The target is Protein LURP-one-related 7 from Arabidopsis thaliana.

Target sequence: MADSETPYHPDPEDLRRIPVDLFASKKLPGLSSGDLGFADSSEHLVFILRKSSSSLKSLLDSSGVPLFSISRLHNGVWELHKGDVEKRKDLVLTVKRTSKRFSKTESEVSFAGESSENLVIKGVPFQKSCTIYSQDSIVAQTSLMYKLRQIYVGRSKFRLTIFPGSIDHSLVVAMVAIFLQG

Starting nanobody (VHH) binder, numbered sequentially along the chain: ELQLVESGGGLVQAGGSLTVSCAASGFTFDDYVMGWSRQAPGKERELVAGITSGGSTYYADTVKGRFTISRDNAKNTLYLQMNSLKPEDTAMYYCAADQYYDSSGWEYFDYWGQGTQVTVSG

Modelled complex:
């Protein structure tokens, strides 16, 4: 079938129909000390998580440009705003814990505005275990990277797999970052 | 320099309770994932309990329902409340810290204390 002039034909853009892996690590080329990087399979940075304080973090793109600020309210609810921590813009979403039983945690994501469907996050934050659901469908899931006991590869803390869908990858990374820290 | 100092260990009778503490200095405590590991004579170290910077917890099956991990960020202190103690809980208890915990095992924590001995008799 010949493709039209639109970007929907089967070439690099169709690769969005397969899962995308990001690898979280503190030790990546170009990453500043103290940051957590999210890299592609070639170890090129895609997102950077940077802490400003215990309750305030920034999600940055690979060039260090602020995408979102992440803040924890006193009641334990987390907010995601567009922009830098000092020049916050619109509220994008909130995340709140809805259940905690021993090690298992559930949280709910509520998008700003009235029309968006809530997401549910389930997992064990301490073990970097996190699955994001939209109703019955999986949006994204973390998995652990194996390391040999005596030989470290010196790589990722965990892998984040983002399944094909309409949710922006930067939002998925922000939700994972929120859930895994607390 | 990051330092972790455990205290509160001692001798306790089976069925008793004990709280061990870990005082932390040299870093922003609130940002760290903290944990307790233990090592009994002749055994490998075991991750007993963990707590994220946001307060989510983890417990090994061997201690669920008996042990409680908690943190006081104002005092930079980590606690482990141990109830219904058994002789098999006898071990050196170590405090550990990591900014981004790798859950593949306790040997991947970046920082460790020197330990406090807990001995359960009887």
């Amino acid at each position: 079938m010949a493709d039209s002039e639109t970007p929907y034909h089967p070439d690099p853009e169709d690769l969005r129909r397969i899962p995308v892996d990001l690898f979280a690590s503190k030790k990546l080329p170009g990453l500043s000390s103290g940051d957590l990087g999210f890299a592609d399979s070639s170890e090129h940075l895609v997102f950077i998580l940077r802490k400003s304080s215990s309750s305030l973090k920034s999600l940055l793109d690979s060039s260090g440009v602020p995408l979102f600020s992440i803040s924890r309210l006193h009641n334990g609810v987390w907010e995601l705003h567009k922009g830098d921590v000092e020049k916050r813009k619109d509220l994008v979403l909130t995340v709140k814990r809805t259940s905690k039983r021993f090690s298992k945690t559930e949280s709910e994501v509520s998008f700003a505005g009235e029309s968006s469907e809530n997401l549910v996050i389930k997992g064990v934050p301490f073990q970097k275990s996190c699955t994001i659901y939209s109703q019955d469908s999986i949006v994204a899931q973390t998995s652990l990277m194996y390391k040999l006991r005596q030989i470290y590869v010196g790589r990722s803390k965990f892998r984040l797999t983002i399944f094909p869908g309409s949710i922006d990858h930067s939002l998925v990374v922000a939700m994972v970052a929120i859930f895994l820290q607390g | 320099e990051l330092q972790l100092v455990e205290s509160g260990g001692g001798l306790v009778q089976a069925g008793g309770s004990l709280t061990v503490s870990c005082a932390a200095s040299g870093f922003t405590f609130d940002d760290y994932v903290m944990g307790w590991s233990r090592q009994a004579p002749g055994k490998e170290r075991e991750l007993v309990a963990g707590i994220t910077s946001g307060g989510s917890t983890y417990y090994a099956d061997t201690v669920k329902g008996r042990f409680t991990i908690s943190r006081d960020n104002a005092k930079n202190t980590l606690y482990l409340q141990m109830n219904s103690l058994k002789p098999e809980d006898t071990a050196m208890y170590y405090c550990a810290a990591d900014q981004y915990y790798d859950s593949s095992g306790w040997e991947y924590f970046d920082y460790w204390g020197q330990g406090t001995q807990v001995t359960v008799s009887g």

All structures and binding outcomes described here are computed predictions, not measurements.

Step 1 makes Q99->L + Y100->T in the binder's CDR3, and computed binding stays equally poor. Trading an amide for a hydrophobic group and an aromatic ring for a small polar one leaves the binder, like the starting design, without a reliable placement on the target. The start remains the running best.

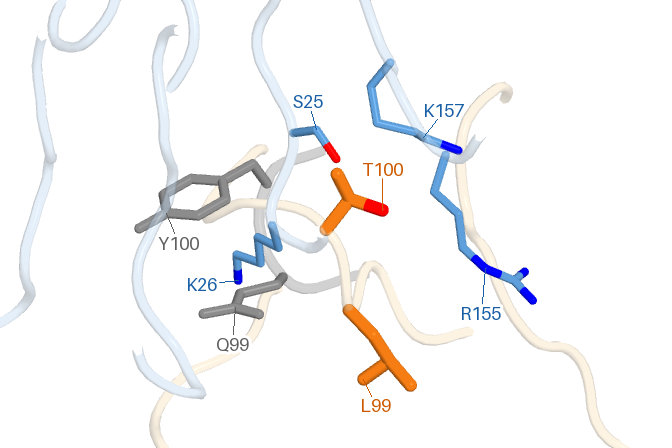
Q99->L + Y100->T near target K26, R155 and K157, with the old binder laid onto the new pose, old side chains gray, new ones orange and target residues blue. Each close-up shows one of several predicted models, with close polar atoms joined by dashes; some don't hold up in repeat predictions, and the text doesn't count them.

Step 2 tries V33->T + Y101->F, in CDR1 and CDR3, with no change in computed binding. One position gains a hydroxyl and the other loses one, but there is still no dependable interface to interpret. Neither mutation is kept.

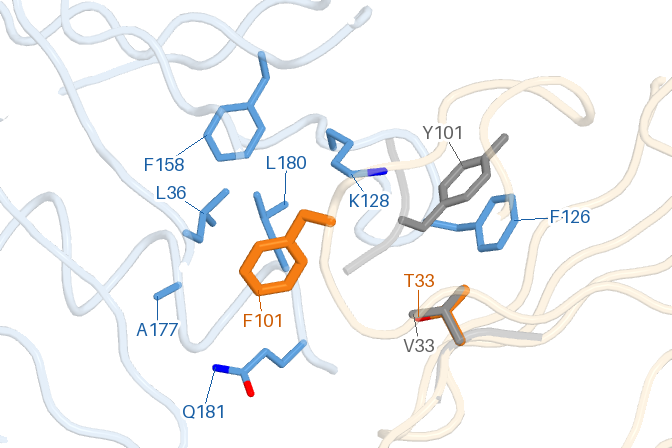
V33->T + Y101->F, overlaid on the new pose, with target L36, F126, F158 and L180.

With V33->A + W106->Y in step 3, computed binding goes up, and the pair enters the running best. The binder now adopts a defined pose, although A33 in CDR1 only grazes target F126 and Y106 in CDR3 has no consistent partner. Both side chains are smaller, which may help the loops settle, but their contacts do not explain the gain and neither can be credited alone.

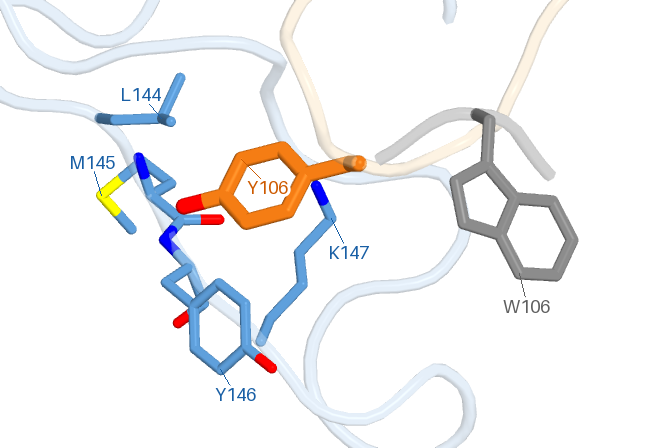
W106->Y, overlaid on the new pose, with target L144, M145, Y146 and K147.

Step 4 introduces Y100->W in CDR3, and computed binding goes down. Binder Y100 rests against target L36, L49, K51 and K57 and hydrogen bonds to the K51 backbone, a setting suited to a ring with a polar tip. With tryptophan the pose becomes uncertain, suggesting that the larger ring is poorly accommodated in this version of the loop. Y100 stays.

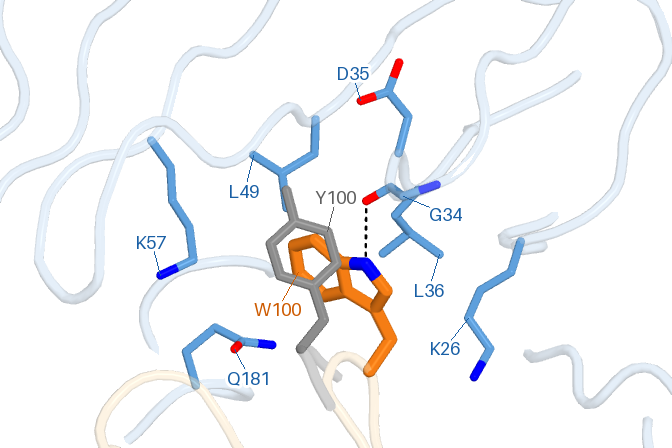
Y100->W with target G34, L36, L49 and K57.

In step 5, S53->E in CDR2 sends computed binding sharply up and is carried forward. The serine hydrogen bonds to the backbone of target Q181, whereas the glutamate lies against that residue in a shifted pose. Binder D30 gains a salt bridge to target K51, and the binder's D31 backbone bonds to target K26. Binder T52 switches its hydrogen bond from target Q181 to G182, while binder G55 lets go of target K100. Since E53 forms no salt bridge itself, the benefit probably comes from the wider rearrangement.

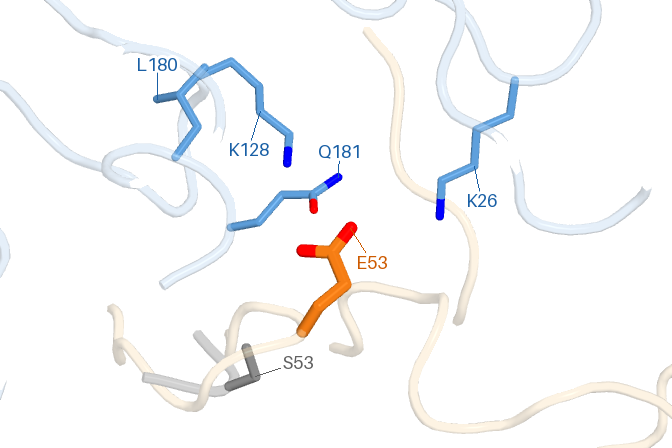
S53->E with target K26, K128, L180 and Q181.

Step 6 combines D98->E + Y100->Q + G105->W in CDR3, and computed binding falls. The longer acid at 98 moves its salt bridge from target K157 to K128. Position 100 leaves target R155 for K128, L180 and Q181, and W105 engages target Y152 and the neighboring backbone, where glycine had no lasting contact. The pose shifts, however, and the bonds gained in step 5 disappear, which may outweigh the additions. The running best is unchanged.

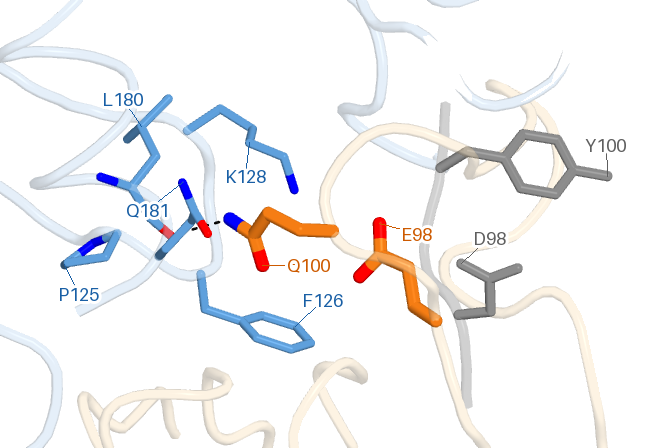
D98->E + Y100->Q, overlaid on the new pose, with target F126, K128, L180 and Q181.

Step 7, E53->S + Y100->F + Y106->W, takes computed binding far down and is discarded. In the running best, binder E53 contacts target Q181 and binder Y100 contacts target R155, while Y106 has no regular partner. The variant cannot be placed reliably. Undoing step 5 may contribute, but S53 allowed a defined pose in step 3, so that reversal is unlikely to be the whole cause.

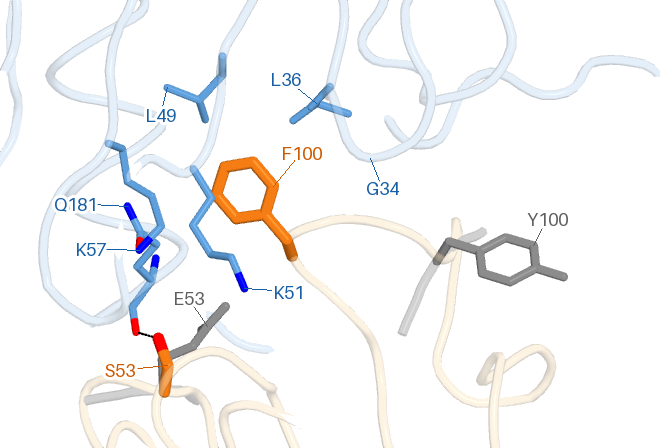
E53->S + Y100->F, overlaid on the new pose, with target L36, L49, K51 and Q181.

After E53->S + S103->W + Y106->S in step 8, computed binding drops steeply. Binder S103 had been lying against target Y146, and binder E53 against target Q181, but no credible pose remains. Moving aromatic bulk within CDR3 could disturb the loop, though this cannot be separated from the CDR2 change. The step 5 design stands.

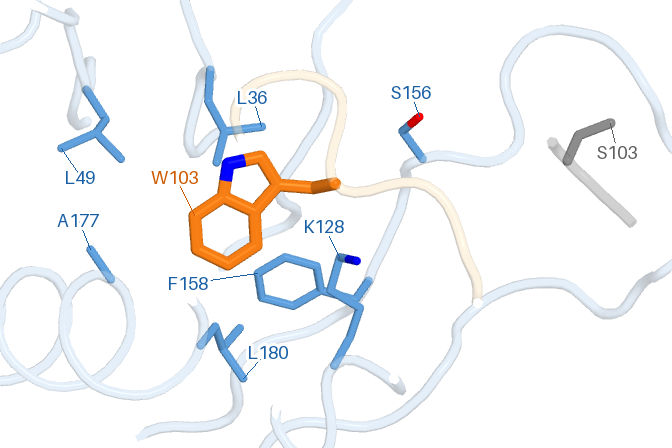
S103->W, overlaid on the new pose, with target L36, L49, K128 and F158.

Step 9 applies E53->S + Y101->F + D102->G + Y106->W, and computed binding rises, giving a new running best. The pose shifts. Where binder Y101 touched target L144, F101 sits among target L36, K128, F158, A177, L180 and Q181, a largely hydrophobic pocket that plausibly suits a ring without a hydroxyl. Binder D102 only brushed target R155, whereas G102 bonds through its backbone to target K128, perhaps helped by glycine's flexibility. Binder S53 hydrogen bonds to target R72 and Q181, and W106 makes no persistent contact. Because E53->S and Y106->W also appear in step 7, the changes at 101 and 102 are the likelier contributors, though neither is isolated.

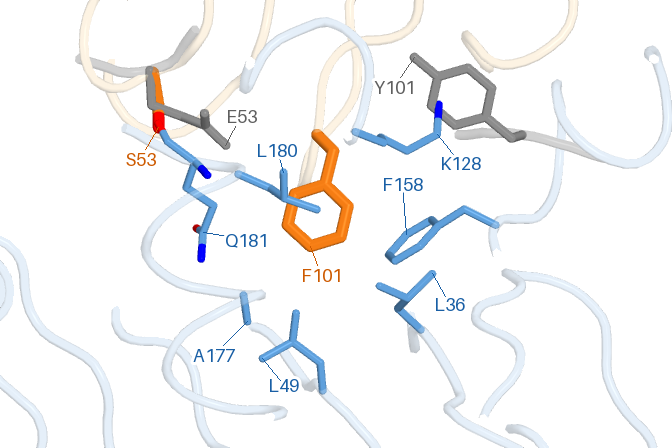
E53->S + Y101->F, overlaid on the new pose, with target L36, F158, A177, L180 and Q181.

In step 10, F27->R + W106->Y leaves computed binding about level. CDR1 position 27 has no stable target contact with either side chain. In CDR3, Y106 reaches target Y146 and V153, and elsewhere binder D31 gains a salt bridge to target K57, but hydrogen bonds from the binder backbone to target R72, R97 and K100 are lost. The gains and losses appear to cancel, and the pair is not adopted.

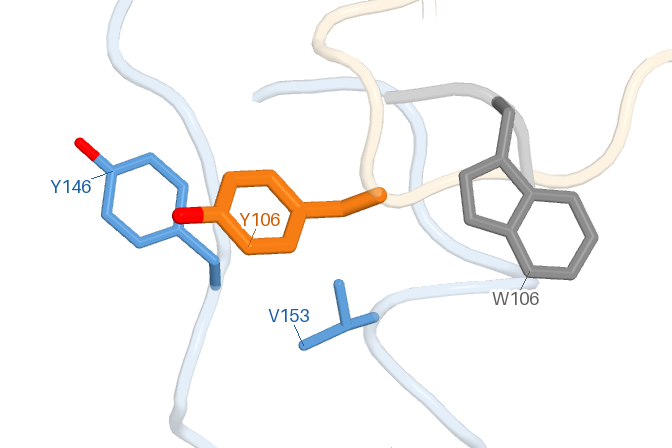
W106->Y, overlaid on the new pose, with target Y146 and V153.

Step 11 makes the single CDR3 mutation S103->E, and computed binding goes down slightly. The serine shares a backbone-to-backbone hydrogen bond with target F126, while glutamate instead forms a salt bridge with target K26 and touches S156. Binder D31 also loses its salt bridge to target K51, and binder Q99 its bond to target G34. The new charge pair seems not quite to repay these losses, so S103 is retained.

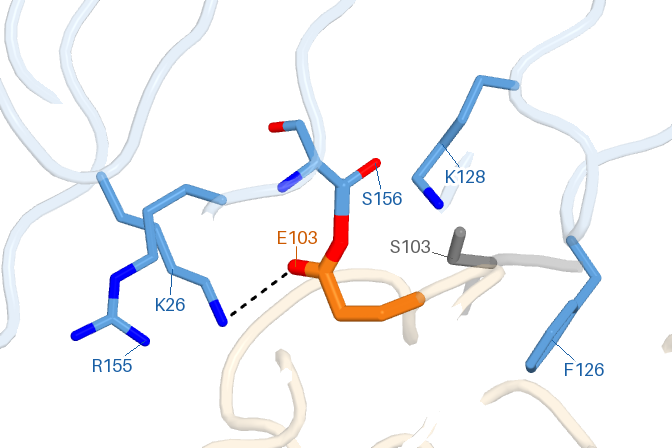
S103->E with target K26, F126, K128 and S156.

With G54->Y in CDR2 at step 12, computed binding goes down. The glycine backbone bonds to target R97 and Q181. Tyrosine keeps the Q181 bond and adds packing against target R72, W78 and G182, but the R97 bond is gone, as is the contact of binder framework residue L47 with target F126. Making room for the ring may displace other parts of the interface. G54 stays.

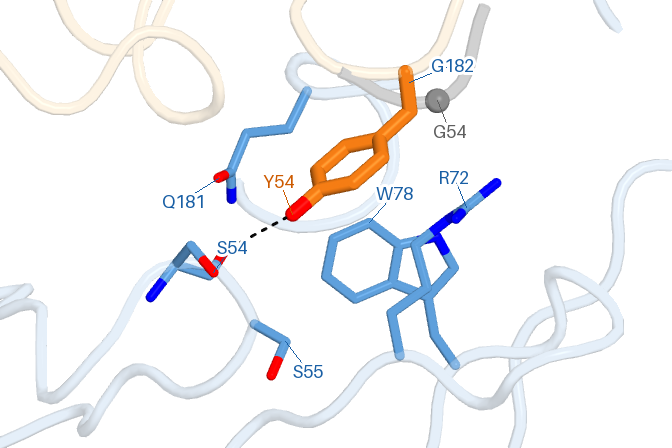
G54->Y with target R72, W78, Q181 and G182.

Step 13 pairs Y100->L + G102->D in CDR3, and computed binding goes down by a large margin. Binder Y100 fits against target G34, D35, L36, L49, K51 and K57, hydrogen bonding to the backbone there, and binder G102 bonds to target K128. The variant has no trustworthy pose and is dropped. Leucine lacks both the ring and its polar group, and aspartate restricts the backbone beside F101, so either mutation could be responsible.

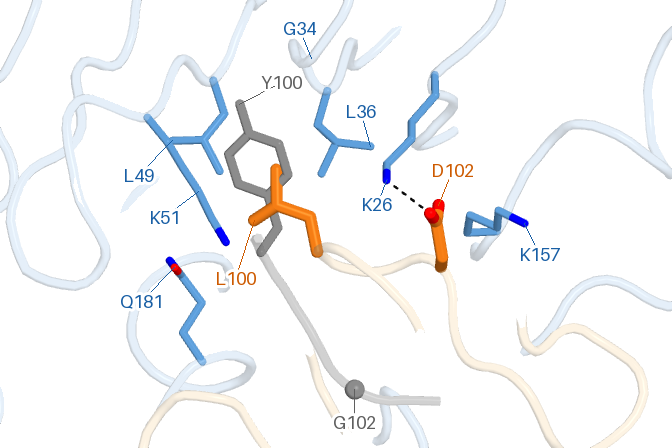
Y100->L + G102->D with target G34, L36, L49 and K51.

Step 14 tests Y100->W + S103->E, and computed binding is essentially unchanged, so the running best holds. W100 occupies much the same patch as the tyrosine, adding target K26 and R50 but keeping the hydrogen bond only to G34. E103 exchanges the backbone bond with target F126 for a salt bridge to K128. Set beside step 4, this suggests that tolerance of tryptophan depends on the surrounding loop.

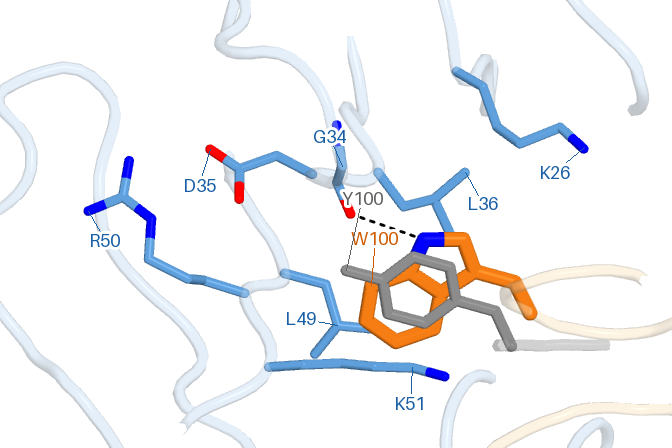
Y100->W with target K26, G34, L36, L49, R50 and K51.

The best design overall comes from step 9, with a confidently predicted interface and computed binding far above the start. Its net mutations are V33->A + Y101->F + D102->G, as positions 53 and 106 have returned to their original residues.

Final sequence: ELQLVESGGGLVQAGGSLTVSCAASGFTFDDYAMGWSRQAPGKERELVAGITSGGSTYYADTVKGRFTISRDNAKNTLYLQMNSLKPEDTAMYYCAADQYFGSSGWEYFDYWGQGTQVTVSG

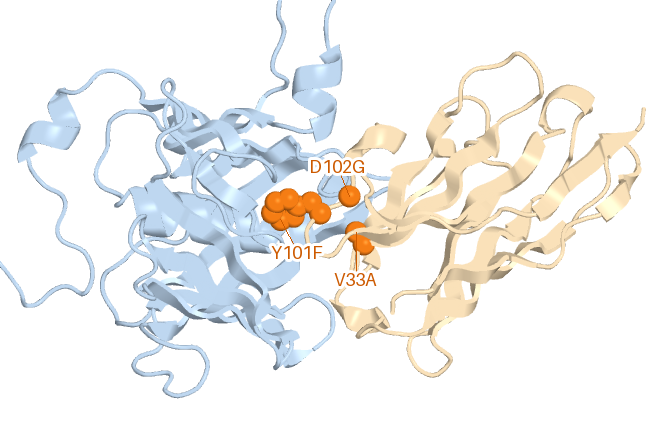
The whole final complex, with the target pale blue, the binder pale orange and the side chains that differ from the start as orange spheres.

The predictions favor a binder centered on adjacent aromatic residues in CDR3. Position 100 suits a ring that can also hydrogen bond, tyrosine or in some contexts tryptophan, on the patch around target L36, L49 and K51. Phenylalanine at 101 fills the pocket by target F158, A177 and L180, followed by small residues, G102 and S103, whose backbones meet target K128 and F126. F101 does not help alongside T33 in step 2, so it is best regarded as part of a set with A33 and G102.

Around this core, the modelled interface uses small CDR2 residues at 52 to 56 to hydrogen bond with target R72, R97, K100, Q181 and G182, while binder L47, Y58 and F109 gather on target F126. Acidic side chains meet the target's positive charges: binder D31 pairs with target K51, binder D98 and D110 with target K26, and binder E107 with target R155. The predictions disfavor tyrosine at 54, leucine at 100 together with aspartate at 102 and, mildly, glutamate alone at 103. Added packing or charge pairing brings no computed gain in this pose when it displaces existing contacts.